Reshaping a nanobody against a DsrE family protein

The surface this nanobody covered on its target, a DsrE family protein from the PVC group, ran across several helices and neighboring loops. It mixed charged side chains with exposed backbone and small hydrophobic patches. Every structure and outcome here was computed, and none was measured.

The target sequence: MKVAIIVISDPQSGGDEAEGRAINALVLAHECKEGGDEVALIFKGAGTRWPERLSRLDHRASALYNSVRDTVRGASRTCAKNFGAAESAVAAGVPLIADTPLAGTEGVLGLRPYLADDWKLVVF

The starting nanobody: QVQLQESGGGLVQAGGSLRLSCAASGSLSSFDALGWYRQAPGKQREFVAISTDEMDAYAGSVKGRFTISRDNAKNTVYLQMNSLEPEDTAVYYCNVKKGTKNYWGQGTQVTVSA

This is the structural model for those sequences.
Amino acid sequence: MKVAIIVISDPQSGGDEAEGRAINALVLAHECKEGGDEVALIFKGAGTRWPERLSRLDHRASALYNSVRDTVRGASRTCAKNFGAAESAVAAGVPLIADTPLAGTEGVLGLRPYLADDWKLVVF
Amino acid sequence: QVQLQESGGGLVQAGGSLRLSCAASGSLSSFDALGWYRQAPGKQREFVAISTDEMDAYAGSVKGRFTISRDNAKNTVYLQMNSLEPEDTAVYYCNVKKGTKNYWGQGTQVTVSA
């Protein structure tokens, strides 16, 4: 099975709900990885702030994140810039992806290639 | 479609050094990211180091001791591991990312004795 897991929830404003969404995205990545699936973990929108948060050793999900780090595809370049997360995502070792041109931006990480290639998409 | 082959693993005493190599069948400049991961017995595969066009990044447990590098002419990625500790004992995997695909090598064993 091919699964793209997209994290959009905002660690900055979202409290327990945003944290719960991010942890459940990581749990799904773990489940699918253990099942032998292809997994792409993707950060878009405000979710581009998660790489820095999850890389902190004192974050409760840091160990889980590190165990699924090999599934990370990247963070959307324009999203990361718009949410002030570009430098922090890069410092956390998450590539900024701009494979989809969008007028007036530096490009975004497109989801259509996953839909066209019959990936299951799950948004958190 | 992309083949990766790791080498350079082995047995080393604590405090010692090793350099791992990963030969790629394609141009390194065509990949979005180049990385090293490791898996200790009974544990999940975990992040060690990654190199992108913007910068290199490391897991906290290896920062300052390990260095990722590349030789584009040889299509080879390296991991220089200094000040090795017994906790660094694992199978080390090379990884490259391109588009929707991850490519993995076979792994090379690193064993650090006390």

Each round made one or two swaps in the parent sequence, the best nanobody up to that point. Swapped residues always belonged to the nanobody, and their contact partners to the target.

Round 1 tried G99→W in CDR3, where glycine made a backbone hydrogen bond to target R73. Predicted binding was sharply reduced. The variant could not be placed reliably on the target, so it is only an inference that the bulky ring did not fit.

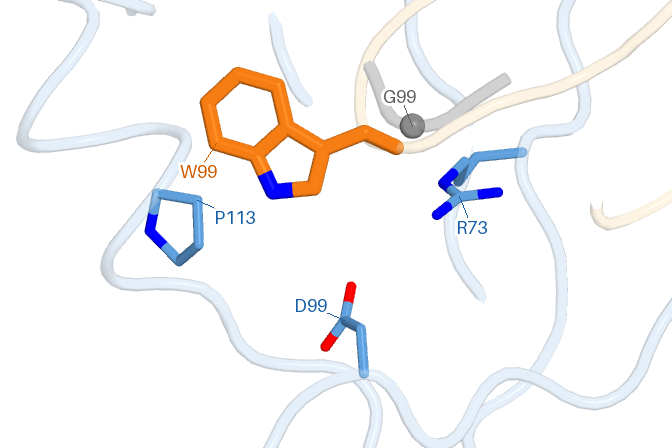
G99→W near target R73, D99 and P113, with the old side chain gray, the new one orange and target residues blue. In every panel, a dashed line is a polar contact in that particular model; only those that persist from model to model count as bonds in the text.

Round 2 made I50→M in CDR2, where isoleucine rested against target G93. Predicted binding was essentially unchanged. The longer, flexible methionine reached V94 and P95 as well, but that wider contact brought no evident benefit.

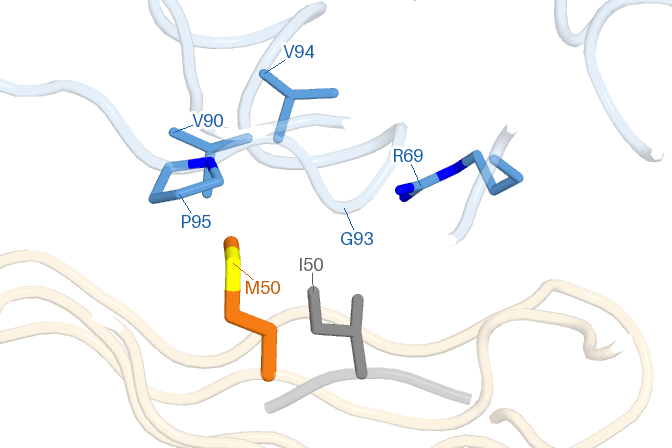
I50→M beside target G93, V94 and P95.

Round 3 combined E54→F + G99→Q. E54, in CDR2, formed a salt bridge with target R77 and touched V90, while G99 bonded to R73. The pair ranked about level with the parent sequence. Phenylalanine lay against K81, A86, E87, V90 and L96, perhaps making up for the lost salt bridge. Glutamine kept the backbone bond, so glycine was not essential to it.

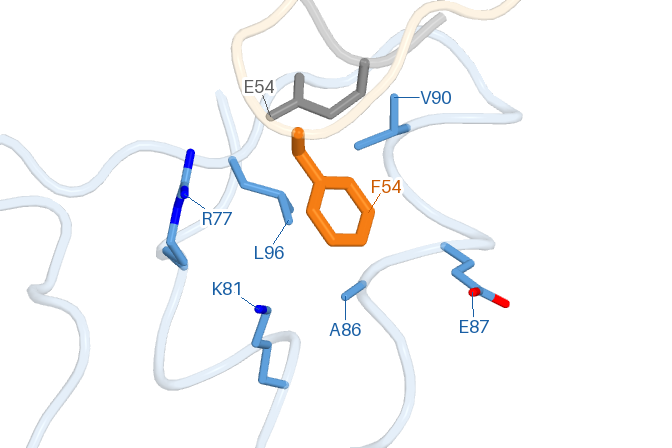
E54→F among target R77, K81, E87, V90 and L96.

Round 4 tested K97→R, at a CDR3 lysine that only grazed target D70 and V72. Predicted binding stayed about the same. Arginine hydrogen-bonded to the backbone of V72 and R73, but brought its positive charge close to that of R73. Nanobody N102 and W104 also lost their contacts with D70, so gains and losses may have canceled.

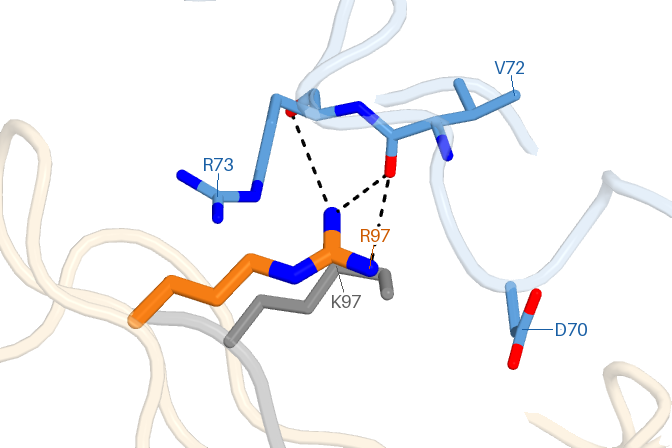
K97→R beside target D70, V72 and R73.

Round 5 paired G99→A + N102→Y in CDR3, where G99 bonded to target R73 and N102 to the backbone of D70. The pair was predicted to destabilize the complex severely. No reliable binding arrangement emerged to explain why, and neither swap could be blamed alone.

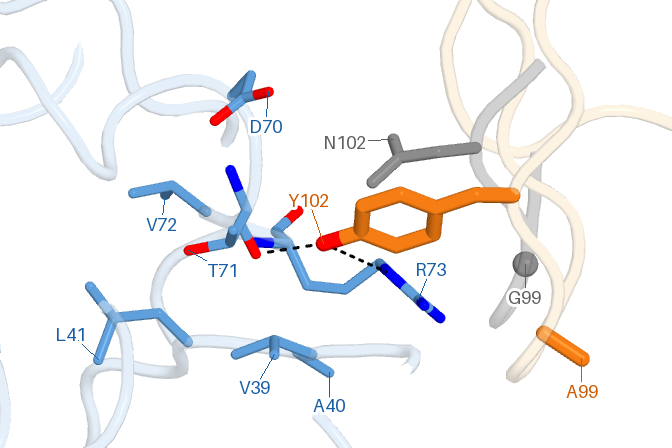
G99→A + N102→Y near target D70, T71, V72 and R73.

Round 6 tried D32→T + I50→W, replacing a CDR1 salt bridge to target R73 and the isoleucine against G93. There was little change in predicted binding. Threonine made only faint contact, while tryptophan covered G93 and P95 and hydrogen-bonded to the G93 backbone. This, with new bonds from nanobody T100, may have offset the loss of salt bridges from nanobody D32 and R45.

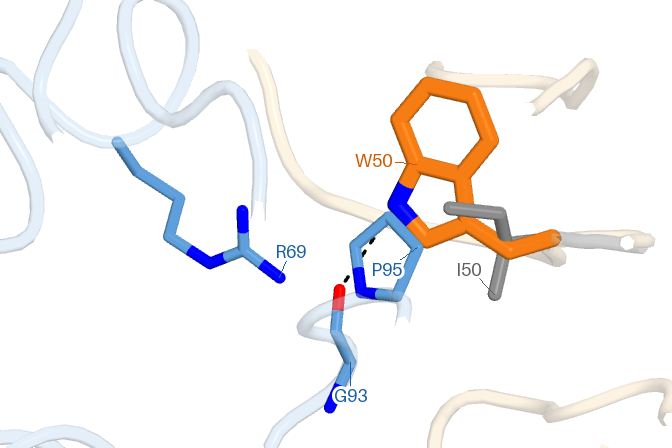
I50→W near target R69, G93 and P95, with the old binder overlaid on the new pose.

Round 7 made I50→Q + N102→V, at the residues touching target G93 and the D70 backbone. The variant ranked lower. Glutamine scarcely reached P95, and valine leaned on R73 with a side chain unable to hydrogen-bond. Lost packing, the lost bond or both could have been responsible.

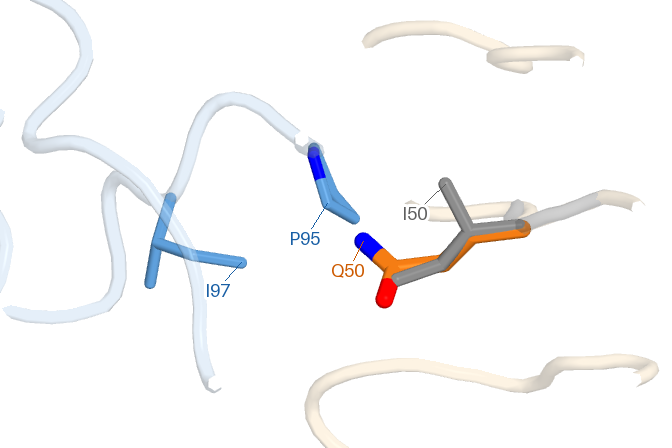
I50→Q near target P95 and I97, with the old binder overlaid on the new pose.

Round 8 combined M55→G + T100→I. M55 in CDR2 touched target V90, and T100 in CDR3 touched Y114. Predicted binding was greatly improved, and this became the parent sequence. Isoleucine nestled against P113, Y114, D117 and W119, a ring-rich patch plausibly suited to a hydrophobic side chain. Glycine made no lasting contact, but may have let CDR2 settle differently, since neighboring E54 now reached target L96. The round did not separate the two effects.

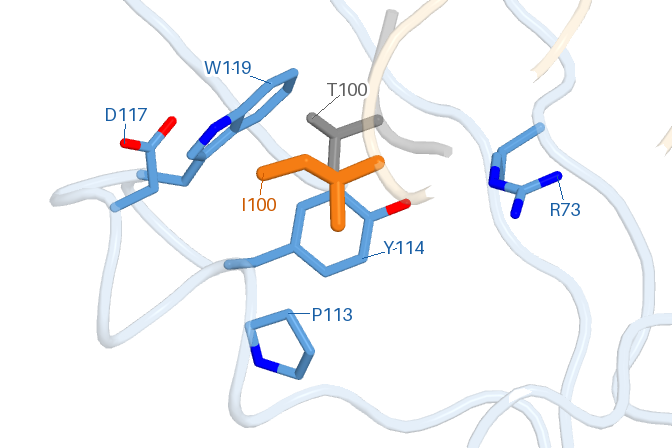
T100→I among target P113, Y114, D117 and W119.

Round 9 tested A57→I + N102→K. A57 in CDR2 lightly brushed target V90, A91 and G93, while N102 bonded to the D70 backbone. Together the swaps were predicted to impair binding badly. Isoleucine pressed against V90, G93 and P95, and lysine bonded to the V39 backbone instead. Nanobody I50, E54 and K97 each lost a contact, suggesting that the larger residues had displaced the existing fit.

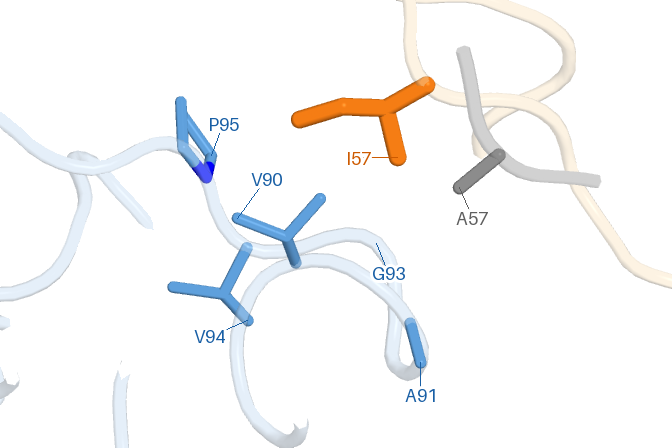
A57→I beside target V90, A91, G93 and P95.

Round 10 tried I50→F + I100→M. I50 lay against target G93 and P95, and I100 against the Y114 patch. Predicted binding was reduced. Phenylalanine hardly met G93, methionine gained a backbone bond to Y114 but missed W119, and nanobody K101 lost its salt bridge to D117. A poorer fit at either site could explain the drop.

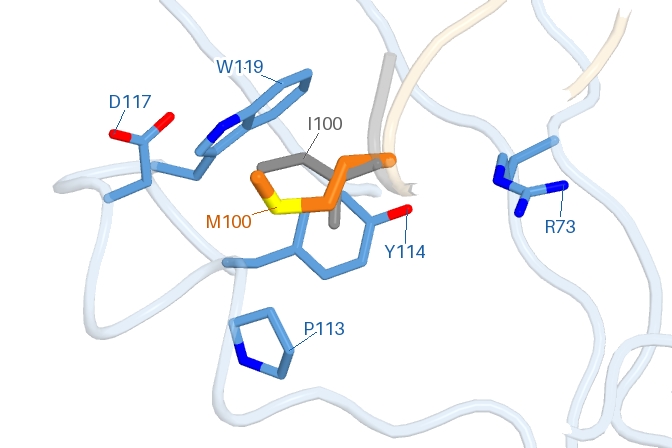
I100→M near target P113, Y114, D117 and W119.

Round 11 made E54→D, shortening the acid that paired with target R77 and touched V90 and L96. The swap was predicted to stabilize the complex and was carried forward. Aspartate kept R77 and V90 while letting go of L96. A shorter side chain has less freedom to lose on binding, but the contacts themselves did not explain the gain.

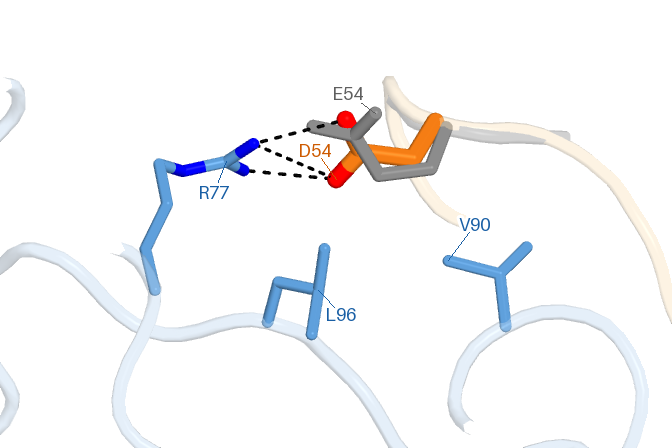
E54→D beside target R77, V90 and L96.

Round 12 paired G99→E + K101→R. G99 bonded to target R73, and K101, also in CDR3, formed salt bridges with E38 and D117. Predicted binding was effectively unchanged. Glutamate preserved the backbone bond, and arginine kept both bridges. Its added packing against E38 may have been balanced by its closeness to the positive target K2, or by a cost from the glutamate.

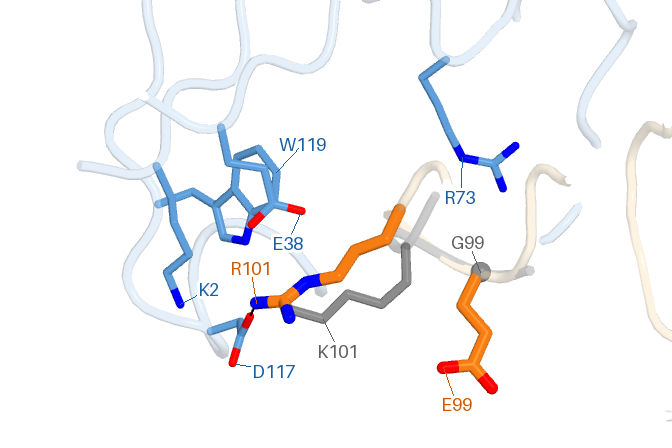
G99→E + K101→R near target K2, E38, R73 and D117.

Round 13 tested T52→S + K101→Q, altering a CDR2 contact with target P95 and the lysine bridging E38 and D117. The variant ranked alongside the parent sequence. Serine only skimmed P95, glutamine gave up both bridges, and nanobody I100 lost W119. Exposed salt bridges often contribute little because water competes for the charges, which may partly explain the tolerance.

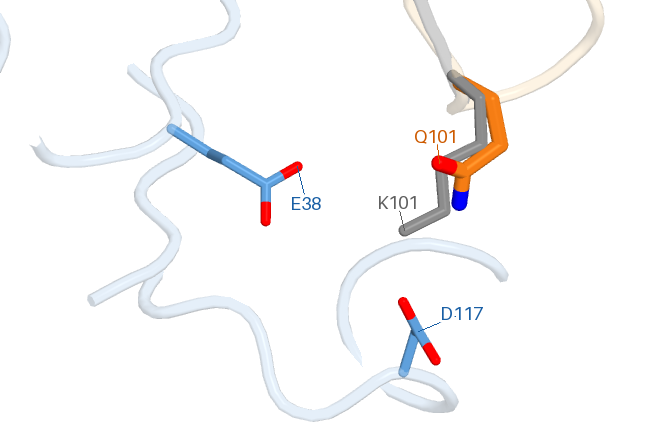
K101→Q beside target E38 and D117.

Round 14 combined A33→G + K101→R. A33 in CDR1 touched target P95, and K101 paired with E38 and D117. The combination was predicted to improve binding and became the parent sequence. Glycine had no steady contact, and arginine behaved as in round 12. Nanobody Y37 gained a bond to the R69 backbone, K97 met R73, and the I100 backbone bonded to Y114. Removing the alanine methyl may have allowed closer seating, although neither swap was tested alone.

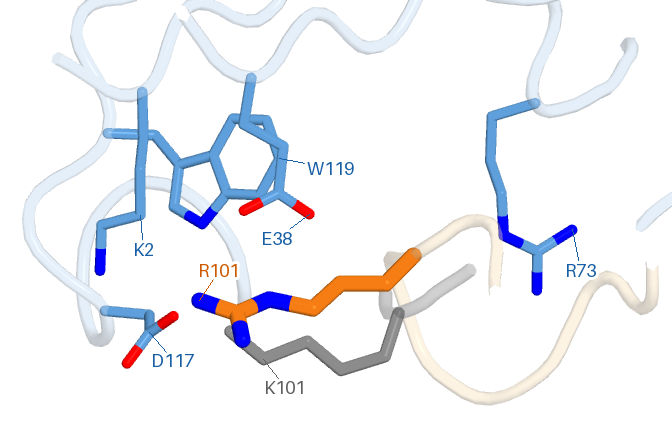
K101→R among target K2, E38, D117 and W119.

Round 15 tried K98→L + I100→T in CDR3. K98 made only glancing contact with target R73, while I100 covered the Y114 patch. Predicted binding held steady. Leucine remained peripheral, and threonine touched P113, Y114 and W119 while hydrogen-bonding to D117 and W119, apparently a fair exchange for hydrophobic bulk.

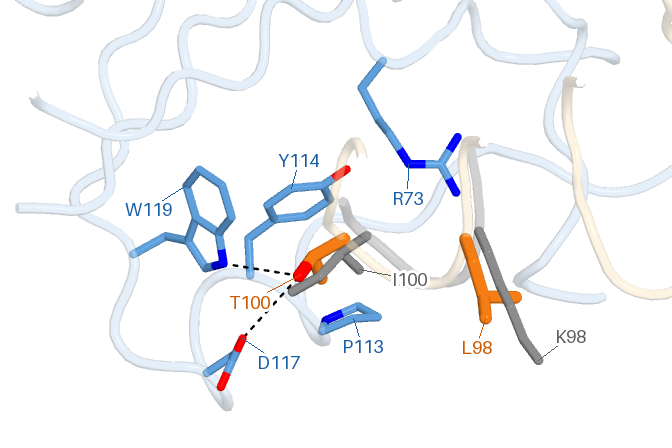
K98→L + I100→T near target R73, Y114, D117 and W119.

Round 16 made I100→T alone, removing the isoleucine from target P113, Y114, D117 and W119. Again predicted binding was about the same. Threonine made the same hydrogen bonds, though nanobody R101 lost its bridge to D117. Isoleucine was thus dispensable in this background, hinting that M55→G had mattered in round 8.

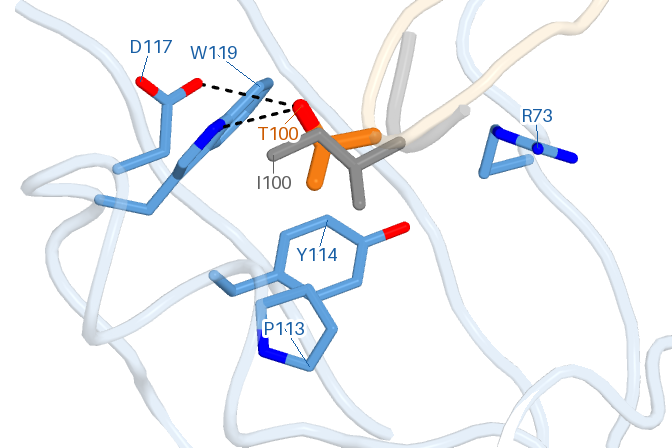
I100→T among target P113, Y114, D117 and W119.

Round 17 tested D54→E, at the aspartate contacting target R77 and V90. This reversal ranked roughly even with the parent sequence. Glutamate kept both contacts and regained L96. The advantage of aspartate in round 11 may have depended on the surrounding sequence, or partly reflected variation in the predictions.

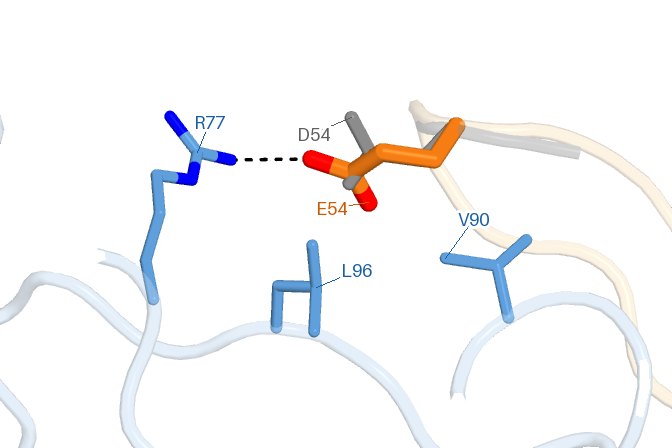
D54→E beside target R77, V90 and L96.

Round 18 paired K97→W + K98→D. K97 by then bonded to the target V72 backbone and lay against R73 and P95, while K98 grazed R73. The pair was predicted neither to stabilize nor to destabilize the complex appreciably. Tryptophan kept the bond and touched A40, V72 and R73, and aspartate found no regular partner. Nanobody I100, R101 and N102 each lost a contact, possibly offsetting the new packing.

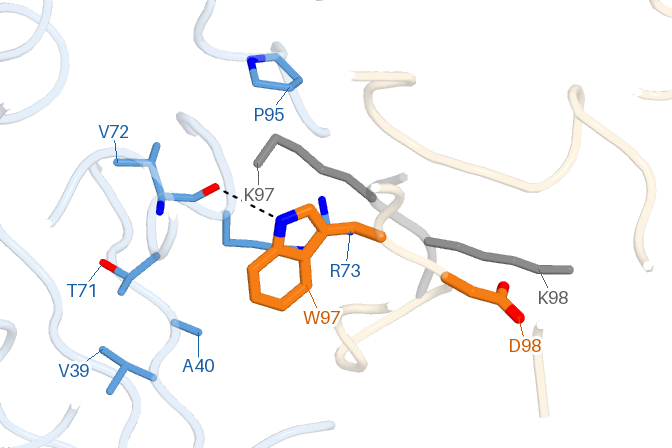
K97→W + K98→D near target A40, V72, R73 and P95.

Round 19 combined D54→A + I100→L, changing the partner of target R77 and V90 and the residue on the Y114 patch. Predicted binding was largely unchanged. Alanine kept V90 without the salt bridge, leucine reproduced the isoleucine contacts, and nanobody R101 reached W119. The bridge to R77 therefore seemed optional.

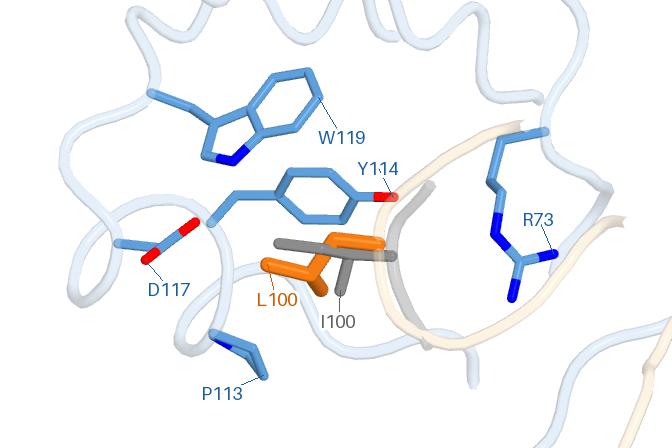
I100→L among target P113, Y114, D117 and W119.

The best design overall came from round 14. It carried A33→G + E54→D + M55→G + T100→I + K101→R and ranked far higher than the start, with a confidently predicted interface.

Its sequence: QVQLQESGGGLVQAGGSLRLSCAASGSLSSFDGLGWYRQAPGKQREFVAISTDDGDAYAGSVKGRFTISRDNAKNTVYLQMNSLEPEDTAVYYCNVKKGIRNYWGQGTQVTVSA

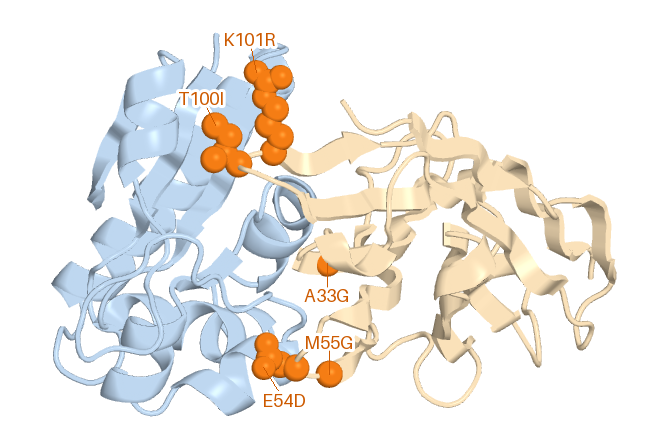
The whole final complex, with the target pale blue, the nanobody pale orange and side chains that differ from the start as orange spheres.

The predictions favored a binder that followed the target's exposed backbone from R69 to R73, with hydrogen bonds from nanobody Y37, K97, G99 and N102. Around these, nanobody D32 paired with target R73, and framework R45, F47 and W104 met D70 and R69, although the framework was never varied. Nanobody position 100 covered the Y114 and W119 patch, where a branched side chain, whether isoleucine, leucine or threonine, served about equally well.

The favored combinations had glycine at nanobody positions 33 and 55, aspartate at 54 facing target R77, and arginine at 101 facing E38 and D117, though neither charge appeared indispensable. Position 50 did best with side chains that stayed against target G93, namely isoleucine, methionine or tryptophan. The predictions argued most directly against tryptophan at 99. On the weaker evidence of paired swaps, they also discouraged replacing N102, or placing glutamine or phenylalanine at 50, isoleucine at 57, alanine at 99 or methionine at 100.